# Nanobody variants against a Bacillota Se/S carrier-like protein

The target was the putative Se/S carrier protein-like domain-containing protein from Bacillota.

Target sequence: MRPKKLQCVVTFQTTTEAMTFEKVAKAAGLSGRIIPLPRAIAAGCGLAWKEDPKYRVLLERLINEHNLVYNKIYELVI

Starting nanobody, numbered sequentially along the chain: EVQLVESGGGLVKPGGSLRLSCAASGFTLSGAITAWFRQAPGKEREFVSAIYMDGTIIYADSVKGRFTISRDNAKNSLYLQMNSLRAEDTAVYYCARPGPSPSDPLGGDPDYWGQGTLVTVSS

Predicted starting complex, target first:
């Protein structure tokens, strides 16, 4: 069992938003990944993007530069 | 083994310029996000600029228009041209490769940082 860690979790309203986000983030070189939506969060899509919080600034700048669509960014221990 | 070695720091008067260099080994710069961060005395480390794998370049608002990030893939080196320097730019500047090593993708999320190079902007 892995120890849980604080993570940035990006949520989405649709699967299309999640898949577009993943495509752009991976092409840009972010090391995060798609995960199942954590149970603590209610959102329109069952997928989320997980990223190490120390890279939150790189994630947010990429979102702005590419006008990526997302619902909300959480910081959760998961 | 990934290594990042910064150079080019020094003492400069306000309004001056410096060019920082970062020699990378153990990975190809174009195969990762690479970035400059800085840490002023008594403050937390802050983002300065990054170049992403897809060529996207991003700057912190405080340096936009004054600093230019670039890379030379033939030399496997990252650069930061700093112009119009101000006292508030005084900091240790770090070259970084965020995220896990390509050779150990299951090994967690290690940071790769250089030792830093000191930039002092003072009259």

All the structures and binding effects here were computed, not measured.

## CDR1 and the target loop

We begin with Ile33→Leu in the binder's CDR1, a change predicted to help binding. Isoleucine had rested against target Ala28, Gly29 and Leu30. Leucine gave up Ala28 and reached target Leu58, so its different branching may have let it span the loop and a neighboring helix. This variant became the working design.

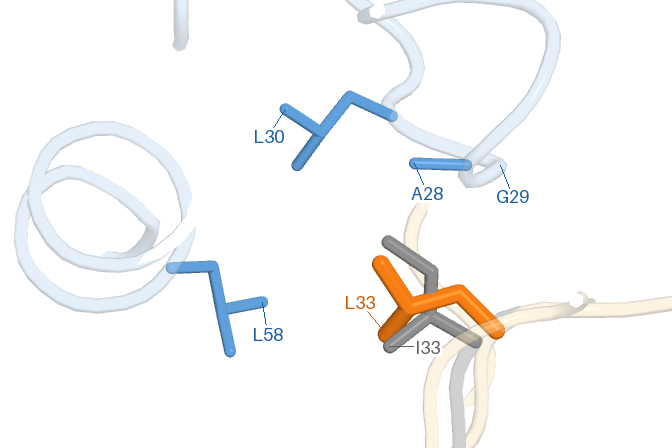
Ile33→Leu beside target Ala28, Gly29, Leu30 and Leu58, with the old side chain gray, the new one orange and the target blue. Dashes in these pictures mark polar contacts in a single prediction; the text counts only contacts that most of the models share.

## CDR3 and CDR2

Pro105→Glu/Asp111→Phe, both in CDR3, seemed unfavorable to predicted binding. Glu105 only grazed target Arg2 and Lys5. Phe111 lay against target Lys54, Tyr55 and Leu58, but gave up aspartate's salt bridge to Lys54 and hydrogen bond to Tyr55. Either swap could have caused the loss, and neither was kept.

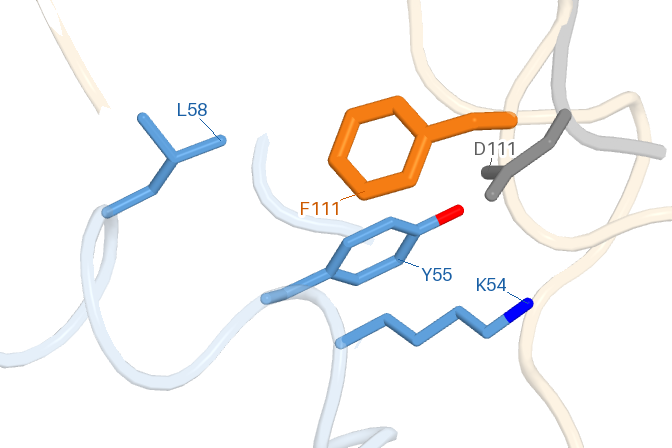
Asp111→Phe with target Lys54, Tyr55 and Leu58.

For Ala50→Ile/Pro98→Lys, the computed binding strength shrank sharply. In CDR2, Ala50 had just brushed target Leu58, while Pro98 in CDR3 had leaned on target Tyr55. The variant could not be placed reliably, so crowding at 50 and a partly buried charge at 98 remained only possibilities.

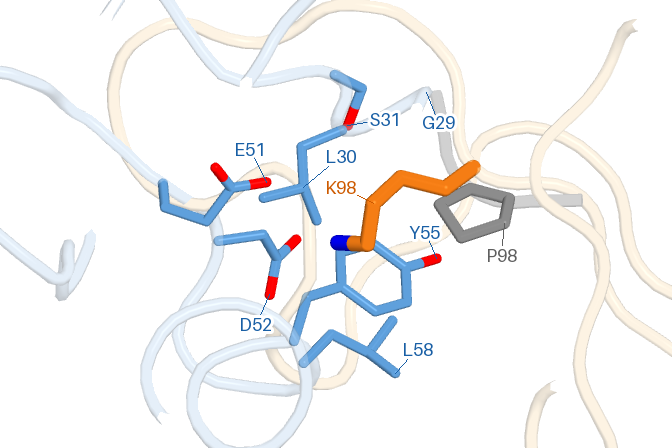
Pro98→Lys overlaid on the earlier pose, near target Leu30, Tyr55 and Leu58.

Next came Asp104→Ser in CDR3, and the predicted verdict was neutral. Neither side chain held a lasting contact with the target, which probably explains why removing the charge mattered so little. The working design kept aspartate.

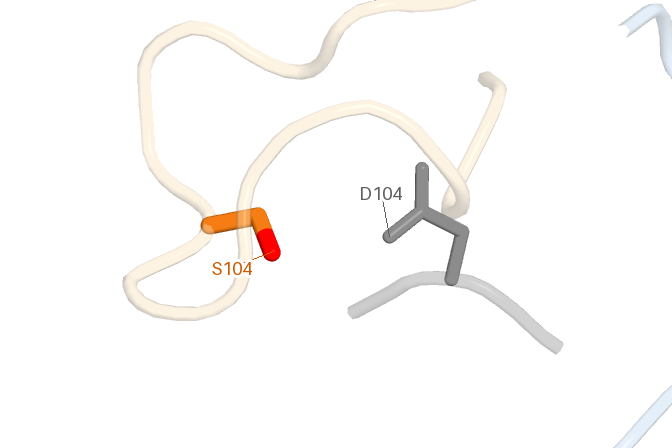
Asp104→Ser, with no target residue near enough to draw.

With Met53→Pro/Ser103→Pro, modelled association was strongly disfavored relative to the working design, and no dependable complex emerged. Met53 in CDR2 had covered target Ala28 and Gly29, its backbone hydrogen-bonded to that of Ala28. Ser103 in CDR3 had no steady partner, but proline restricts the backbone and could have distorted either loop.

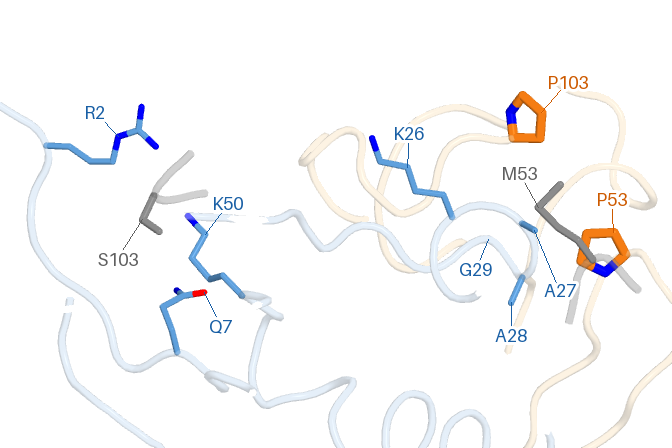
Met53→Pro/Ser103→Pro on the earlier pose, with target residues including Ala27, Ala28 and Gly29.

The Asp104→Glu change was neutral for predicted binding and was not carried forward. The longer acid found no regular partner on the target either, suggesting that this position lay outside the interface.

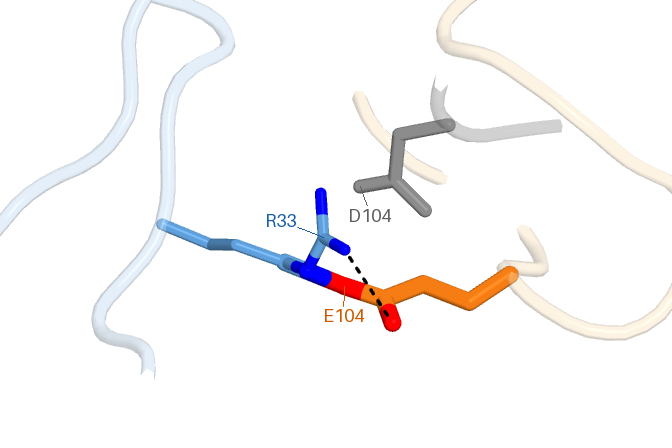
Asp104→Glu with target Arg33.

Met53→Pro/Asp104→Ser appeared highly unfavorable to computed binding, and left the binder's placement uncertain. Since the serine swap alone had been neutral, this trial pointed to Pro53. Proline lacks a backbone NH as well as methionine's long, flexible side chain, so it plausibly spoiled the fit against target Ala28.

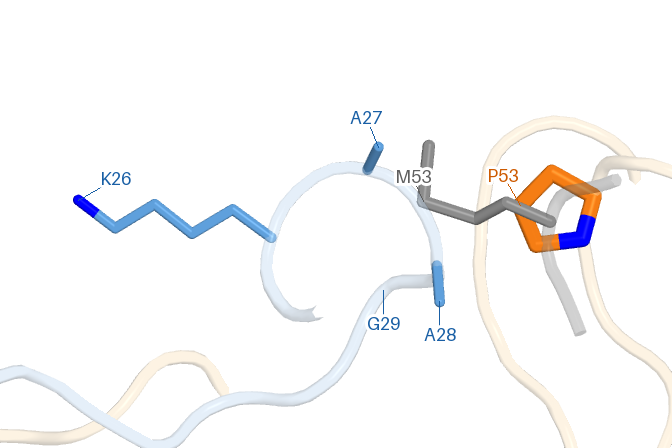
Met53→Pro on the earlier pose, beside target Lys26 through Gly29.

For the CDR3 pair Gly99→Lys/Ser103→Asp, expected binding strength fell. Lysine only skimmed target Ser31, as glycine had, and position 103 still made no lasting contact. Elsewhere, binder Trp113 lost touch with target Tyr55 while other contacts formed, so the contacts offered no clear explanation.

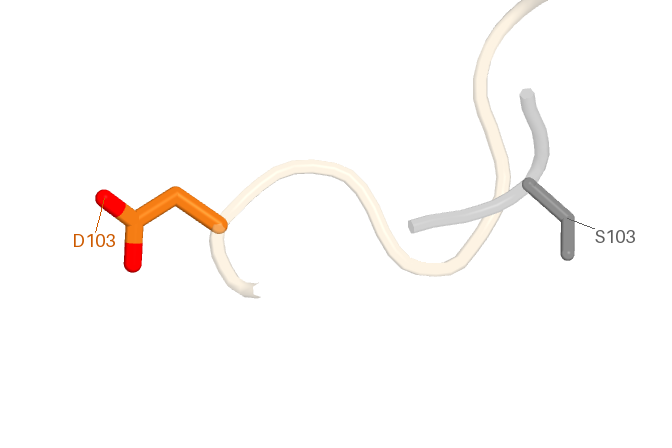
Ser103→Asp, with no target residue within drawing range.

## Along the target's helices and loop

Then came Ile58→Val/Pro102→Asp, and the computed verdict was a gain. In CDR2, the binder's Ile58 had touched target Leu58 and Arg61, whereas the smaller valine sat against Arg61 and Glu65. Asp102 in CDR3 made a glancing contact with target Lys26, an opposite charge.

Nearby, binder Asp54 gained packing with target Ala28 and a hydrogen bond to His66, and binder Thr56 met target Glu65. CDR2 may have settled more snugly, though neither swap was tested alone. Both entered the working design.

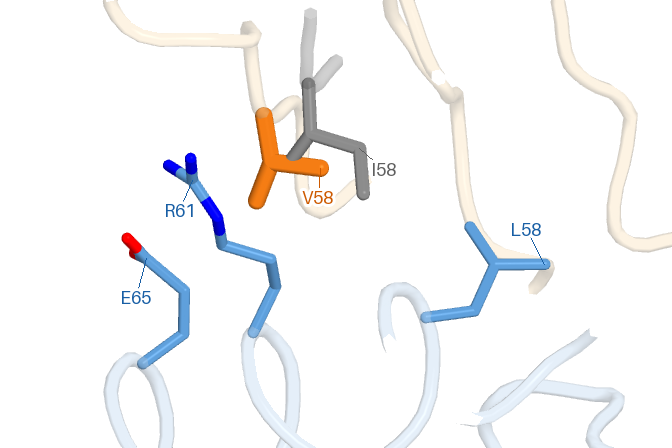
Ile58→Val with target Leu58, Arg61 and Glu65.

For the binder carrying Gly99→His, predicted association was heavily disfavored, with no trustworthy bound arrangement. Glycine had scarcely reached target Ser31, so lost packing was an unlikely cause. Together with the earlier lysine variant, this suggested that CDR3 needed glycine's small size or backbone freedom here.

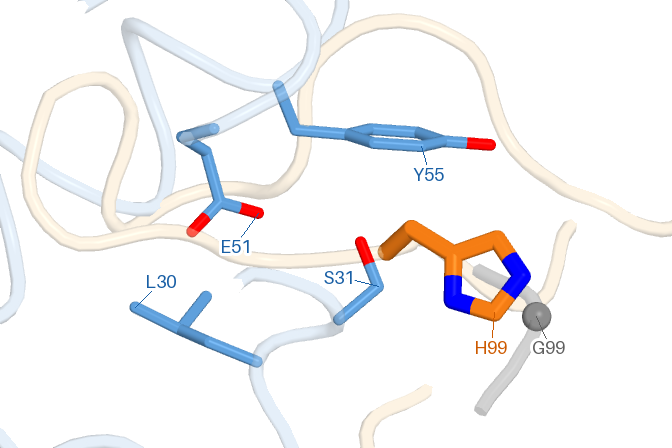
Gly99→His on the earlier pose, near target Leu30, Ser31, Glu51 and Tyr55.

The Tyr52→Met/Met53→His change in CDR2 hurt predicted binding badly. Tyr52 had lain against target Ala28, Leu58 and Leu62 and hydrogen-bonded to the backbone of Leu58. Methionine kept only the packing with the two leucines, while His53 retained its predecessor's contacts and added target Ala27.

The binder also shifted, and its Asp54 and Thr56 lost their recently gained contacts. Losing tyrosine's ring and hydroxyl was a plausible cause, but histidine may have contributed.

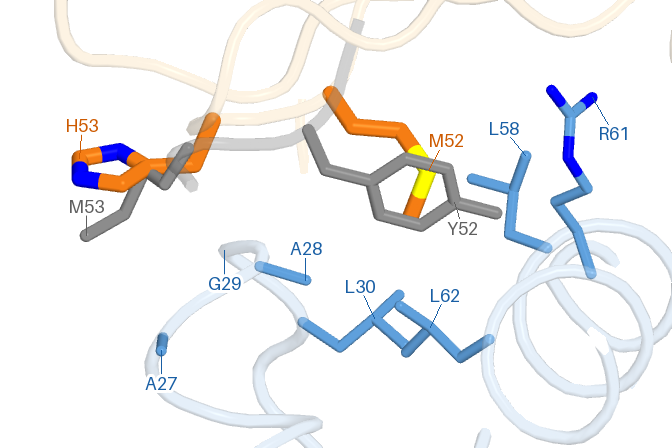
Tyr52→Met/Met53→His with target residues including Ala27, Ala28, Leu58 and Leu62.

Placed in the working design, Leu33→Lys/Ala50→Ile looked very unfavorable to modelled binding, and yielded no convincing complex. Lysine brought a charge to where leucine had met the nonpolar target Gly29, Leu30 and Leu58. However, Ile50 had now appeared in two large losses and might have crowded target Leu58.

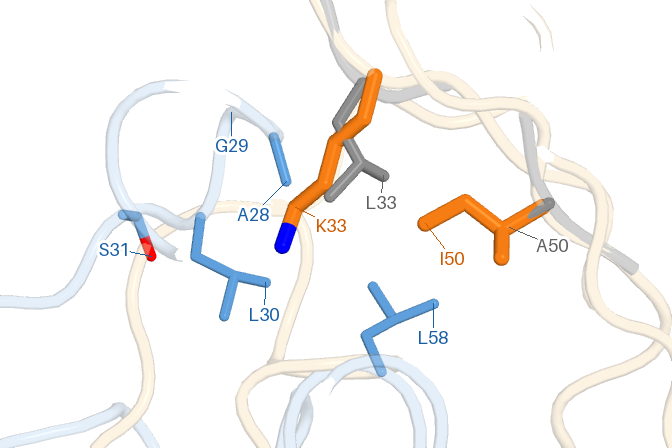
Leu33→Lys/Ala50→Ile on the earlier pose, near target Gly29, Leu30 and Leu58.

The next trial was Leu33→Ser/Asp54→Ser, and the prediction was a large loss. The bound geometry was unresolved, leaving only the old contacts to reason from. A short, polar serine would probably cover little of leucine's hydrophobic patch, and at 54 it might fall short of target His66.

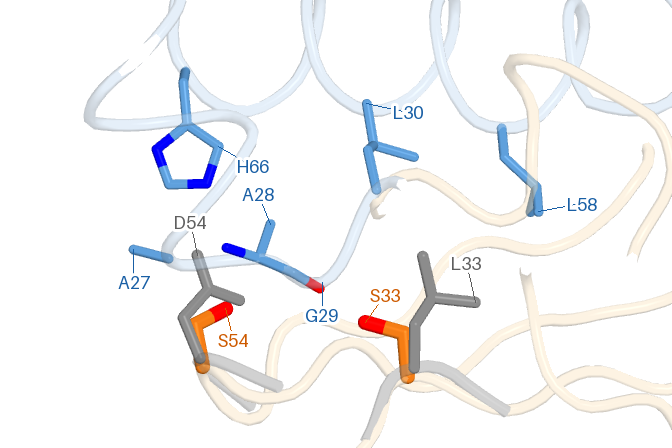
Leu33→Ser/Asp54→Ser on the earlier pose, near target Ala28, Leu30, Leu58 and His66.

With Tyr52→Phe/Asp54→Phe, computed association fell far behind the working design, and the binder found no reliable position. Phe52 kept the ring but lacked the hydroxyl that could bond to the backbone of target Leu58. Phe54 put bulk in place of a polar partner for target His66. Either could have mattered.

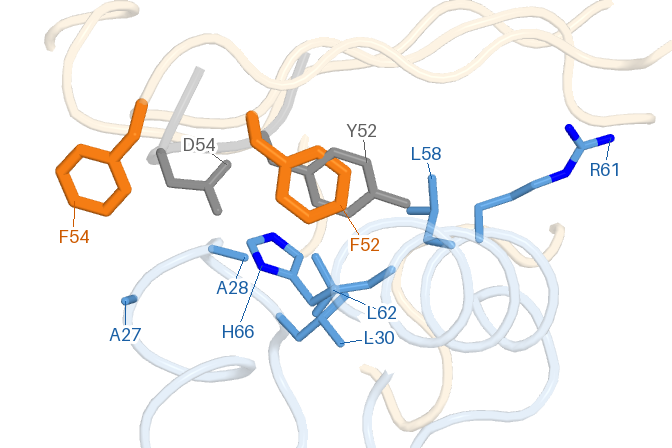
Tyr52→Phe/Asp54→Phe on the earlier pose, near target Ala28, Leu58, Leu62 and His66.

On its own, Met53→Tyr severely hurt predicted binding, and its new contacts could not be assigned with confidence. Tyrosine can make the same backbone bonds as methionine, so the side chain apparently mattered too. The surface at target Ala28 and Gly29 may suit a flexible chain better than a ring, consistent with the proline and histidine variants.

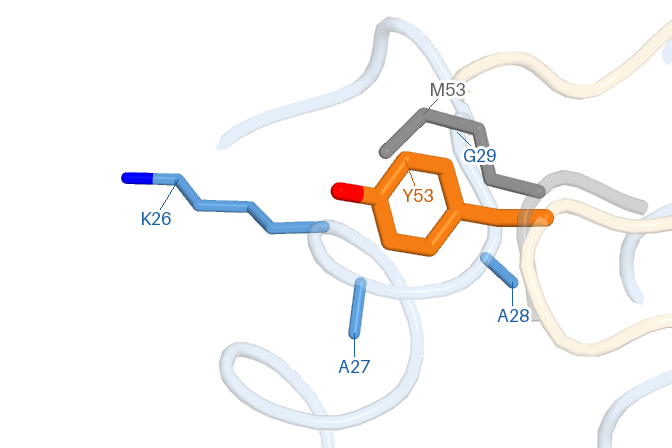
Met53→Tyr beside target Lys26, Ala27, Ala28 and Gly29.

Leu33→Arg/Tyr52→Asp seemed deeply unfavorable to expected binding, with no credible docking. Both original residues had pressed against target Leu58 and its nonpolar neighbors. Charged replacements would likely lose that packing and be costly to remove from water.

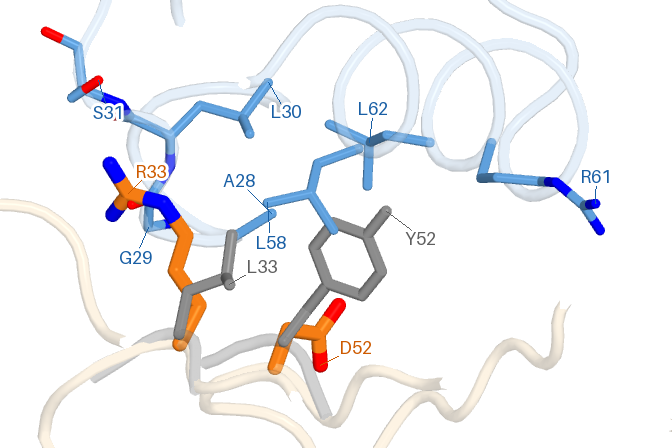
Leu33→Arg/Tyr52→Asp on the earlier pose, near target Ala28, Leu30, Leu58 and Leu62.

## CDR3 at target Lys54 and Tyr55

For Pro98→Leu/Asp111→Tyr, predicted binding strength grew. Leu98 kept proline's contact with target Tyr55 and extended to Leu58. Tyr111 gave up the salt bridge to target Lys54 and the hydrogen bond to Tyr55, but lay against both residues and bonded to the Lys54 backbone.

The pose shifted, adding backbone hydrogen bonds from binder Asp54 to target Ala27 and from binder Pro110 to target Tyr55. The extra packing and bonds may have outweighed the lost charge pair, though neither swap was isolated. Both were kept.

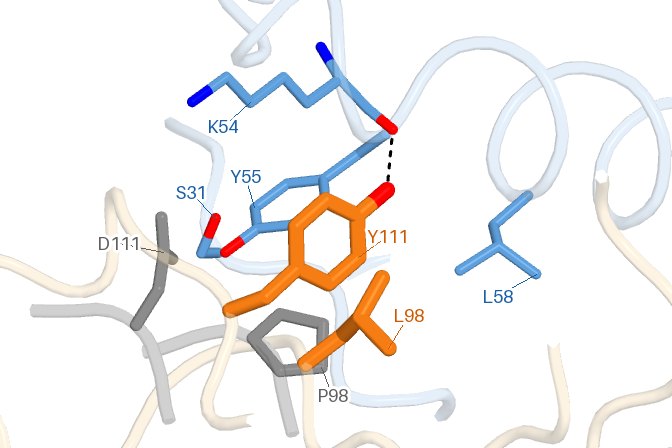
Pro98→Leu/Asp111→Tyr with target Ser31, Lys54, Tyr55 and Leu58.

## The whole interface

The best design overall carried Ile33→Leu/Ile58→Val/Pro98→Leu/Pro102→Asp/Asp111→Tyr. Its predicted binding was far better than that of the starting nanobody, and its interface was modelled with confidence.

Final sequence: EVQLVESGGGLVKPGGSLRLSCAASGFTLSGALTAWFRQAPGKEREFVSAIYMDGTIVYADSVKGRFTISRDNAKNSLYLQMNSLRAEDTAVYYCARLGPSDSDPLGGDPYYWGQGTLVTVSS

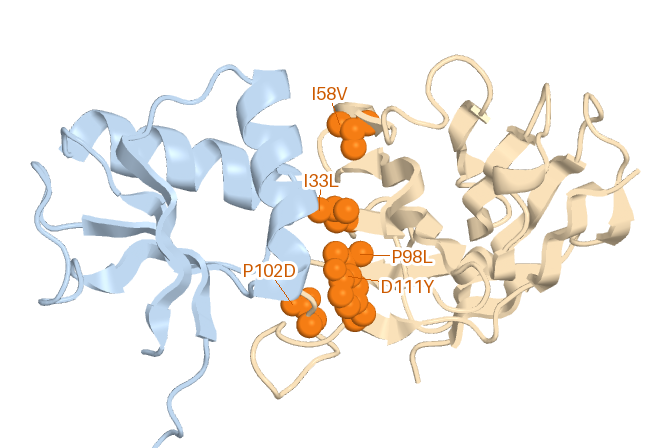
The final complex, with the target pale blue, the binder pale orange and side chains that differ from the start as orange spheres.

So what did this target want from a binder? The predictions favored hydrophobic cover around target Leu58, supplied by binder Leu33, Phe47, Tyr52 and Leu98. In CDR2 they favored tyrosine's ring and hydroxyl at 52, a flexible methionine at 53, and polar Asp54 and Thr56 facing target His66.

Around that core, the preferred design set a compact Val58 against target Arg61 and Glu65, paired its framework Asp61 with target Arg61, and laid Tyr111 across target Lys54 and Tyr55. Val58 was favored in company with Asp102, and Tyr111 with Leu98. Binder position 104 tolerated both alternatives tried.

The predictions argued against rings at binder position 53 and bulky replacements for Gly99. Less certainly, because these swaps came only in pairs, they disfavored charged or small polar residues at 33, isoleucine at 50, lysine at 98, and replacing Tyr52 or Asp54.